Student: The target is a HEAT repeat domain-containing protein from Yersinia kristensenii: MFKQLMQMTYNDSDEQVLNAIDALADFWCHEKAVEERLIELTINSSIQIKQAAVLALAKIAIAQNK

The starting nanobody, numbered sequentially along its chain, is: QVQLQESGGGLVQAGGSLRLSCAASGRTSSIFLAGWFRQAPGTEREFVAAIHRIDGFTYYADSVKGRFTISIDKAKNTVYLQMNSLKPEDTAVYYCAALTVPSSGKLEVYWGQGTQVTVSS

Folding the sequences together gives this model.
Amino acid sequence: MFKQLMQMTYNDSDEQVLNAIDALADFWCHEKAVEERLIELTINSSIQIKQAAVLALAKIAIAQNK
Amino acid sequence: QVQLQESGGGLVQAGGSLRLSCAASGRTSSIFLAGWFRQAPGTEREFVAAIHRIDGFTYYADSVKGRFTISIDKAKNTVYLQMNSLKPEDTAVYYCAALTVPSSGKLEVYWGQGTQVTVSS
Repeated sequence: MFKQLMQMTYNDSDEQVLNAIDALADFWCHEKAVEERLIELTINSSIQIKQAAVLALAKIAIAQNK
Repeated sequence: QVQLQESGGGLVQAGGSLRLSCAASGRTSSIFLAGWFRQAPGTEREFVAAIHRIDGFTYYADSVKGRFTISIDKAKNTVYLQMNSLKPEDTAVYYCAALTVPSSGKLEVYWGQGTQVTVSS
């Protein structure tokens, strides 16, 4: 599951990338690789994907505030 | 190794405006995203706005689009939130946040102590 979701973040289809971001942020947010990939997506992606990556990072930031 | 200090909160009537400031110090060059979050009593902290430090792109929660504007003064290492057309539902403690990637590669998140914004009718 995790490796497949990570591979989906490289898919040519924005819809598949967006689905992967949502799942990774919700269920795999503790993985260092997720954080690294989301950061990359804020730089090298379409506007829609950048927005999703920023919101996913915001969720992670809130979750780390304990 | 980033310290954040918010200022500019206060009491304002509905329809009014406030400008929040967040001064960053320490290893500020590692910041890639800076932003604002807010938390009202009895609710979860929620995203308000962010700015990407390198390219300057801005991102907003739907509830504040068109009313709030985030900006950055890189020379002063200060992030601003201009809040216009304020509503009672904007009442919250507003927190500045900085997202950094140190050389270790792990995301590090730094928070300010918060500044209260109260919007009255």

Tutor: Every structure and outcome here is a prediction, not a measurement.

Student: Can I order the binder mutation Phe57 to Asp without worrying about losing binding?

Tutor: Yes, predicted binding holds steady. This CDR2 residue trades packing against target Lys50 for a salt bridge with it, apparently an even exchange. The starting design remains the incumbent, which only an improvement replaces.

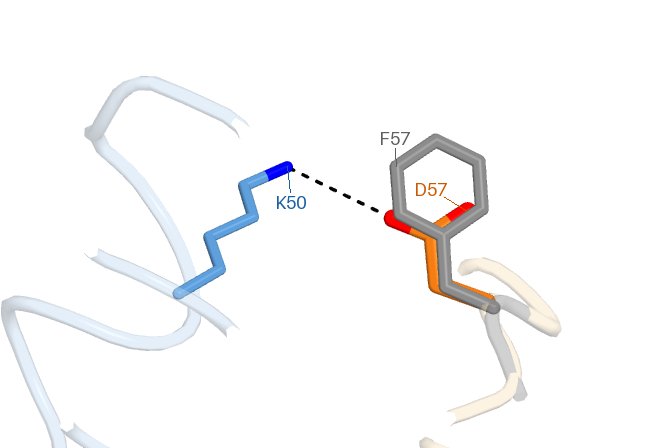
Phe57 to Asp beside target Lys50, with the old side chain gray, the new one orange and the target blue. Throughout, dashed lines are the polar contacts of just the one model drawn; the description keeps to bonds found in a majority of the models.

Student: Is Val101 to Ile likely to strengthen binding?

Tutor: No, it is predicted to be neutral. Either side chain rests against target Ile39, so the extra carbon in CDR3 seems to add little.

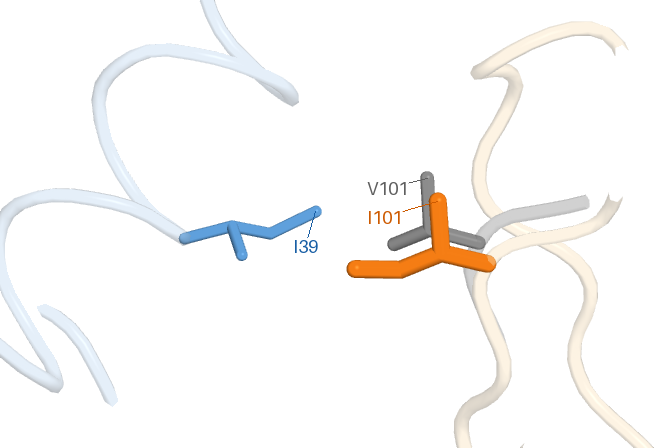
Val101 to Ile beside target Ile39.

Student: I'm thinking about Phe32 to Gln with Val109 to Ile. Worth it?

Tutor: Probably not; predicted binding falls sharply. Phe32 in CDR1 normally meets target Ile39 and Leu57, and Val109 in CDR3 meets target Ala61. The mutant cannot be placed reliably, so lost hydrophobic contact and crowding are both only guesses.

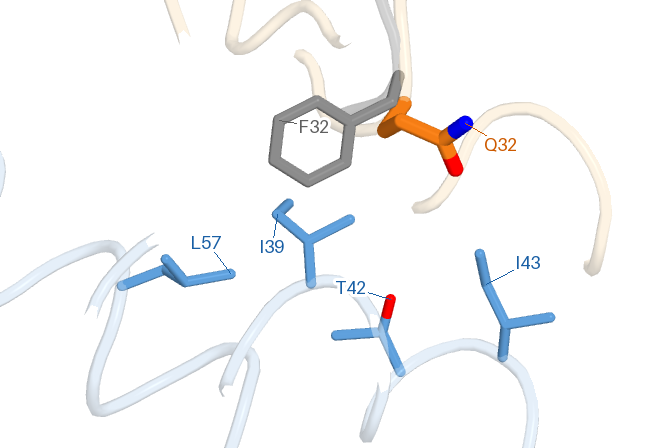
Phe32 to Gln among target Ile39, Thr42, Ile43 and Leu57.

Student: Can I order Lys106 to Arg without losing binding?

Tutor: Yes, binding is expected to improve. Lysine only grazes target Lys32 and Glu35. Arginine lies against Lys32, forms a salt bridge with Glu35 and hydrogen-bonds to the backbone of target His30. Its broad charged tip plausibly offers enough to outweigh binder Ser104's lost backbone hydrogen bond to Lys32. This becomes the incumbent.

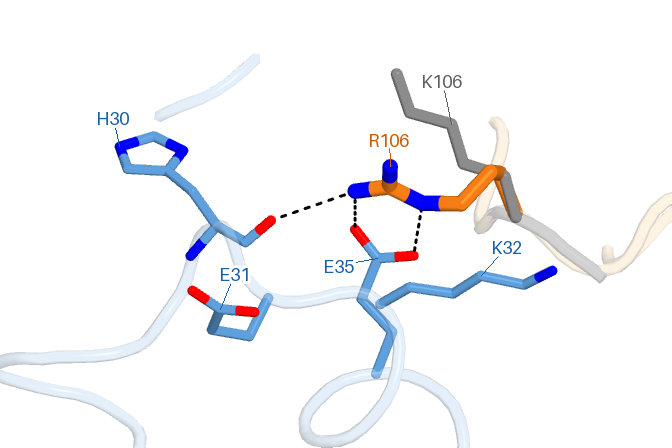
Lys106 to Arg near target His30, Glu31, Lys32 and Glu35.

Student: Is Phe32 to Arg with Val101 to Met likely to strengthen binding?

Tutor: No, modelled binding is much weaker. Arg32 loses target Leu57 and hardly reaches Ile39, while binder His52 loses its hydrogen bond to target Thr42. Met101 adds contact with target Glu36, and hydrogen bonds appear elsewhere, without making up the difference. A charge probably suits that hydrophobic patch poorly, though neither mutation is isolated.

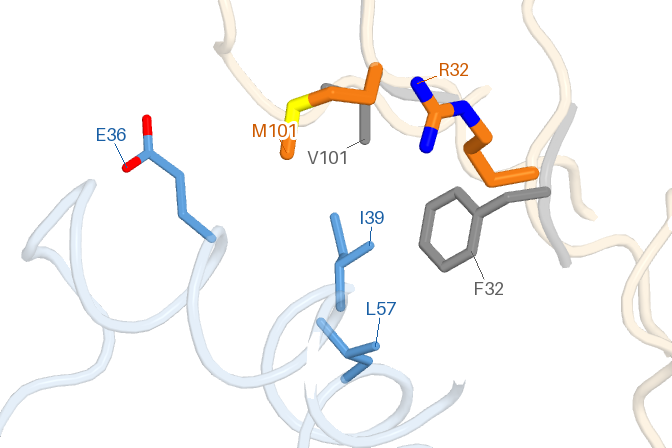
Phe32 to Arg and Val101 to Met near target Glu36, Ile39 and Leu57.

Student: Is Ile54 to Met with Ser104 to Trp worth it?

Tutor: Not for binding; no real change is expected. Neither residue at 54 makes lasting contact here, and Trp104, like serine, only brushes target Lys32, so its large ring seems unused. Binder Phe57 loses contact with target Ile47 at little apparent cost.

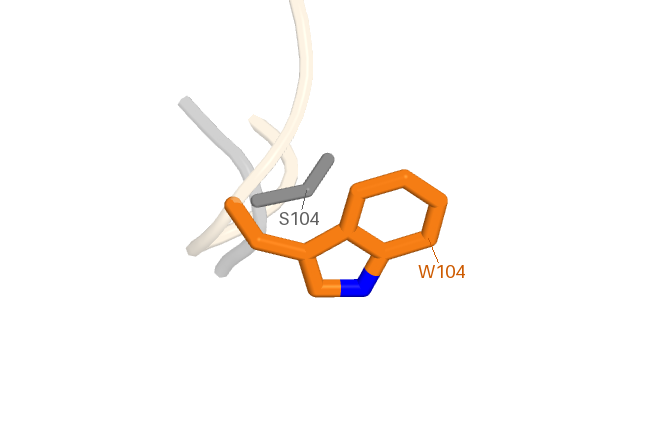
Ser104 to Trp, with no target residue close enough to draw.

Student: Can I safely order Leu33 to Val with Tyr59 to Pro?

Tutor: No, predicted binding drops steeply. In the incumbent, Leu33 touches target Val54, and Tyr59 spans target Lys50, Gln51 and Val54. No trustworthy bound structure emerges for the mutant. Both replacements are smaller and may uncover that surface, and proline could also distort the backbone.

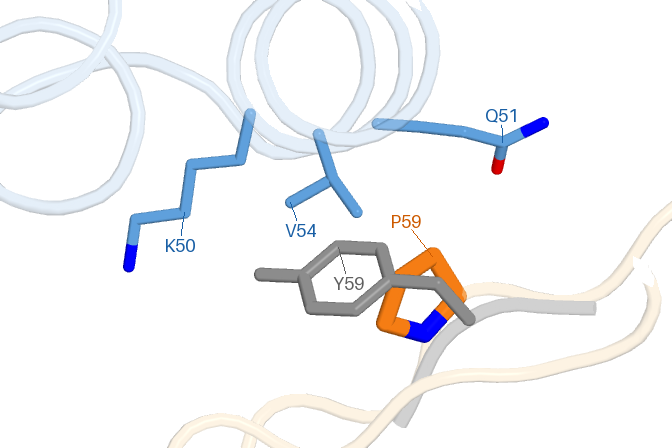
Tyr59 to Pro beside target Lys50, Gln51 and Val54.

Student: Is Ala34 to Met with Ser104 to Asp likely to strengthen binding?

Tutor: No, the prediction is about neutral. Position 34 stays out of steady contact. Asp104 gains a backbone hydrogen bond to target Lys32 while binder Phe57 slips off target Lys50, and these may cancel.

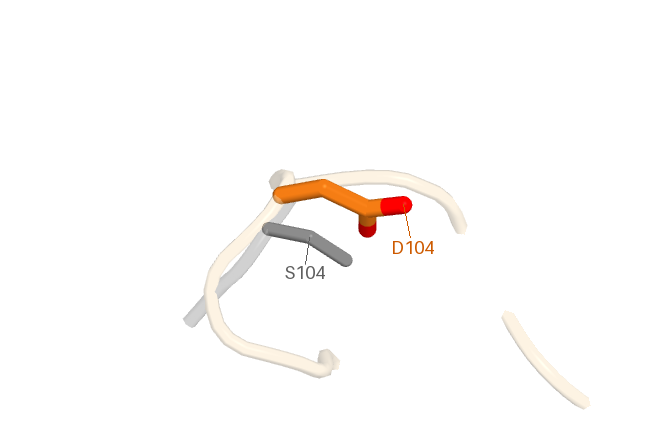
Ser104 to Asp, with no target residue near enough to show.

Student: I'm considering Ser29 to Phe with Phe57 to Asp. Worth it?

Tutor: Not for binding, which is expected to stay level. Neither residue at 29 engages the target. Asp57 forms a salt bridge with target Lys50, but binder Asp55 loses its own, suggesting they compete for one charge. Binder His52's hydrogen bond to target Thr42 also goes.

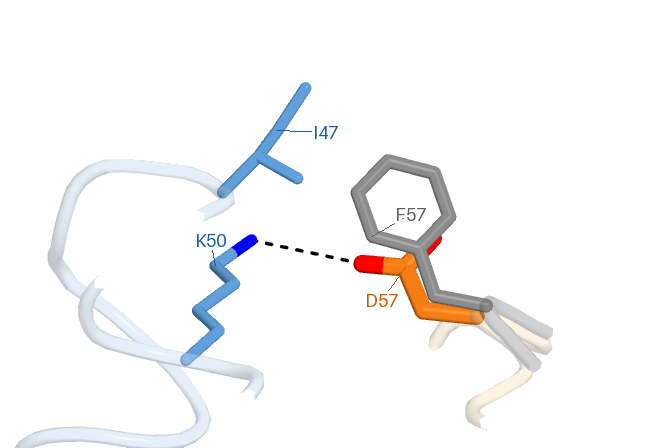
Phe57 to Asp near target Ile47 and Lys50.

Student: Can I order Val109 to Leu without worrying about binding?

Tutor: No, a large drop is predicted. Valine sits against target Ala61, while the leucine design has no dependable placement. With the earlier isoleucine design, this suggests a snug site with little room for another carbon.

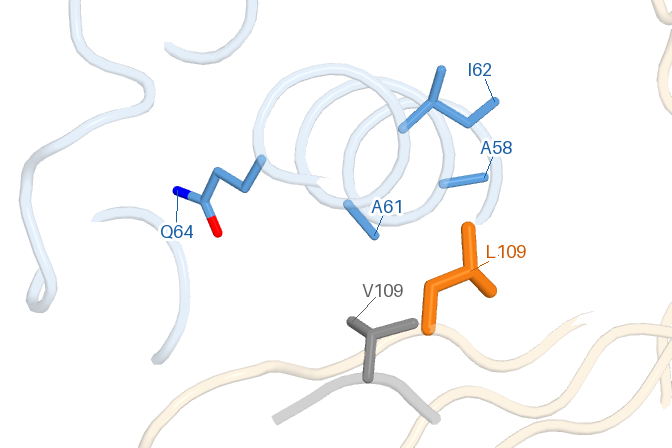
Val109 to Leu among target Ala58, Ala61, Ile62 and Gln64.

Student: Is Phe32 to Met with Ile54 to Phe likely to strengthen binding?

Tutor: No, computed binding weakens greatly. Met32 keeps target Ile39 but loses target Leu57, and position 54 still lacks steady contact. Hydrophobicity alone may not replace the ring's shape at 32, although Phe54 could share the blame.

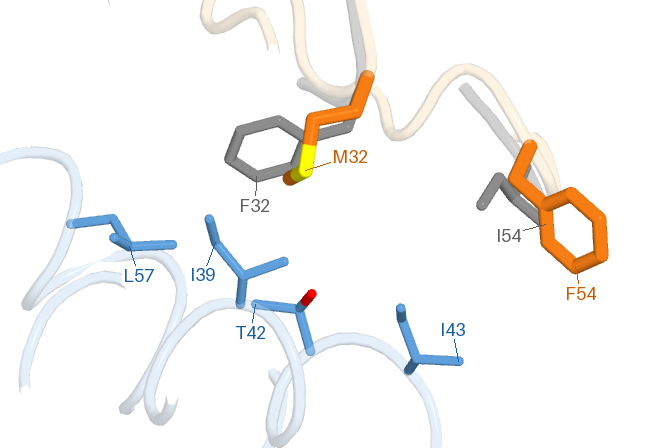
Phe32 to Met and Ile54 to Phe near target Ile39, Thr42, Ile43 and Leu57.

Student: What about Ser104 to Asp with Arg106 to Gly? Worth it?

Tutor: Probably, yes. A gain in binding is predicted. Arginine's contacts disappear, but Asp104 and Gly106 make backbone hydrogen bonds to target Lys32 and Glu36, respectively. Glycine's flexibility may let CDR3 settle against the helix, though the gain belongs to the pair. Both enter the incumbent.

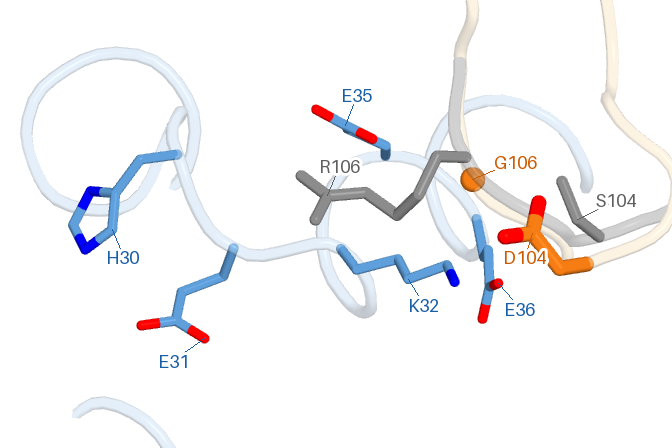
Ser104 to Asp and Arg106 to Gly near target His30, Lys32, Glu35 and Glu36.

Student: Can I order Tyr59 to Leu with Gly105 to Ser and keep binding?

Tutor: No, expect a severe loss. Leu59 keeps target Gln51 and Val54 but swaps Lys50 for Leu55. Position 105 loses its faint contacts, and binder Gly106 its hydrogen bond to target Glu36. Either the missing ring or a reshaped CDR3 could be responsible.

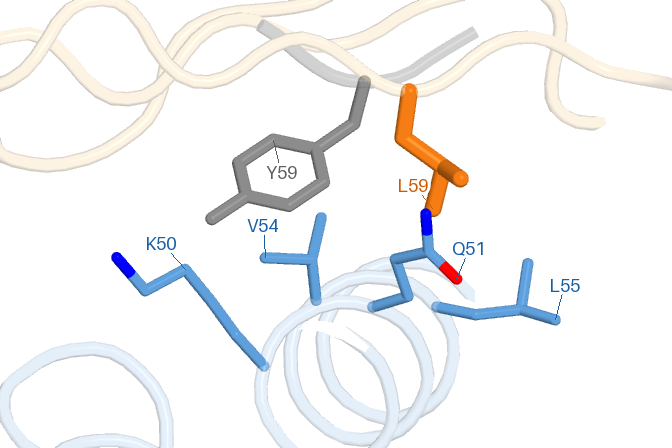
Tyr59 to Leu beside target Lys50, Gln51, Val54 and Leu55.

Student: Is Gly106 to Tyr likely to strengthen binding?

Tutor: No, it is predicted to weaken it. Tyrosine leans on target Lys32 but gives up the backbone hydrogen bond to target Glu36. A close backbone approach seems more valuable here than the ring's contact.

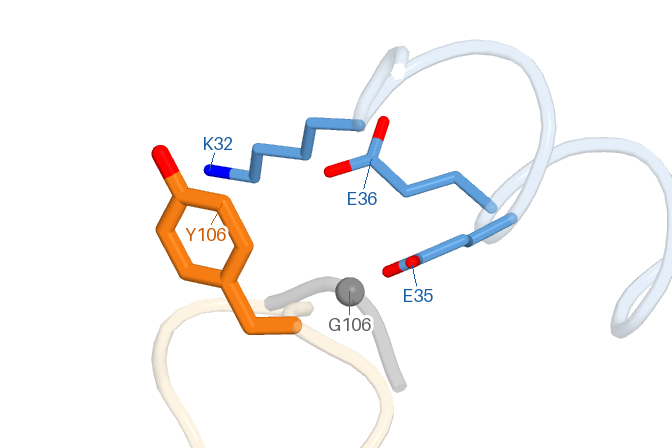
Gly106 to Tyr near target Lys32, Glu35 and Glu36.

Student: Would Phe32 to Ser with Gly106 to Ala be worthwhile?

Tutor: Probably not; predicted binding is far lower. The complex is too uncertain to read contacts from, but the mutations plausibly disturb both the packing against target Ile39 and Leu57 and the hydrogen bond to target Glu36.

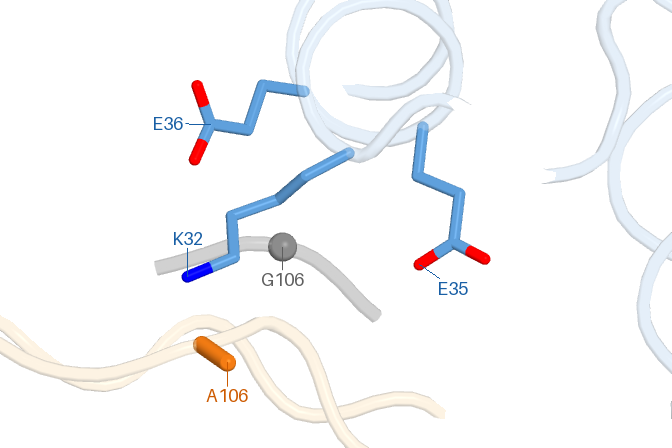
Gly106 to Ala near target Lys32, Glu35 and Glu36.

Student: Can I order Phe57 to Leu with Leu99 to Phe without losing binding?

Tutor: Yes, modelled binding improves. In CDR3, Leu99 reaches only target Leu57, whereas Phe99 also covers target Ala58 and Ala61. The binder's own residue 57 loosens its contact with target Ile47. The larger ring at 99 may fill space over the small alanines, though its effect isn't isolated. Both mutations join the incumbent.

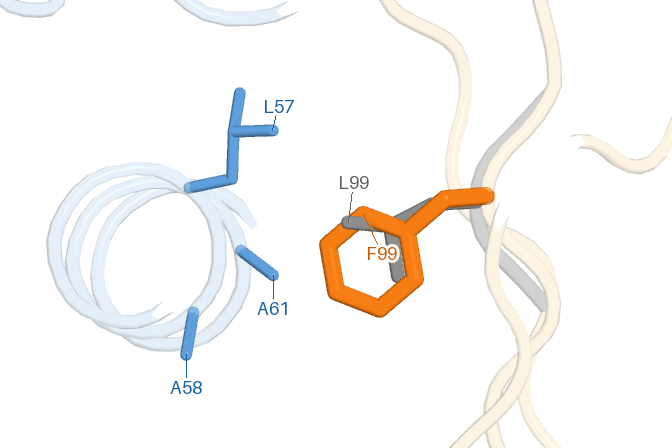
Leu99 to Phe beside target Leu57, Ala58 and Ala61.

Student: Is Ile54 to Leu with Leu57 to Gly in the binder likely to strengthen binding?

Tutor: No, little change is predicted. Ile54 now touches target Ile43, and leucine does likewise. Gly57 sheds only marginal contacts with target Ile47 and Lys50, and binder His52 stops packing against target Thr42, apparently cheaply.

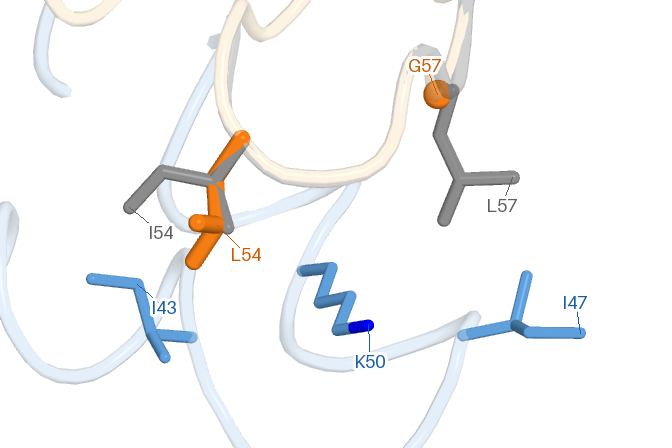
Ile54 to Leu and Leu57 to Gly near target Ile43, Ile47 and Lys50.

Student: Which design is best overall?

Tutor: The one carrying Phe57 to Leu, Leu99 to Phe, Ser104 to Asp and Lys106 to Gly. It has a confidently modelled interface and is predicted to bind far better than the start: QVQLQESGGGLVQAGGSLRLSCAASGRTSSIFLAGWFRQAPGTEREFVAAIHRIDGLTYYADSVKGRFTISIDKAKNTVYLQMNSLKPEDTAVYYCAAFTVPSDGGLEVYWGQGTQVTVSS

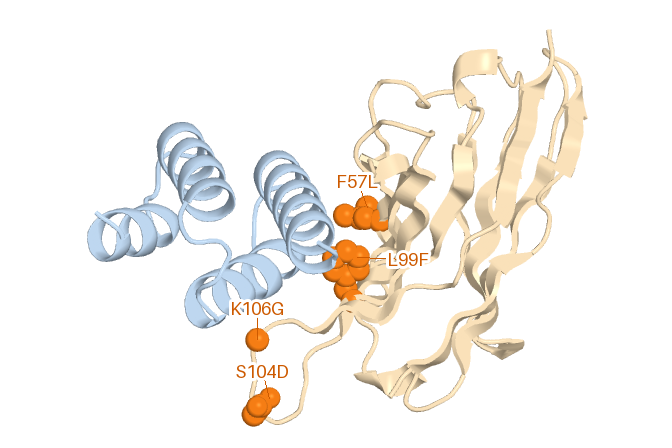
The final complex, with the target pale blue, the binder pale orange and mutated side chains as orange spheres.

Student: What does this target want from a binder?

Tutor: The predictions favor closely fitted hydrophobic cover for its helices. That means aromatic rings at binder 32, 59 and 99, over target Ile39, Val54 and Leu57 respectively, and a compact Val109 against target Ala61. Binder framework residues Phe37, Phe47 and Trp111 extend the cover, though they are never varied.

Among polar contacts, they favor CDR3 backbone hydrogen bonds to target Lys32, Glu35 and Glu36, with Asp104 and a flexible Gly106 in the binder. Binder Asp55 and Glu44 pair with target Lys50 and Lys66, while binder 57 tolerates very different side chains.

They argue against enlarging Val109, putting tyrosine at 106 and, judging only from paired mutations, replacing Phe32 or Tyr59.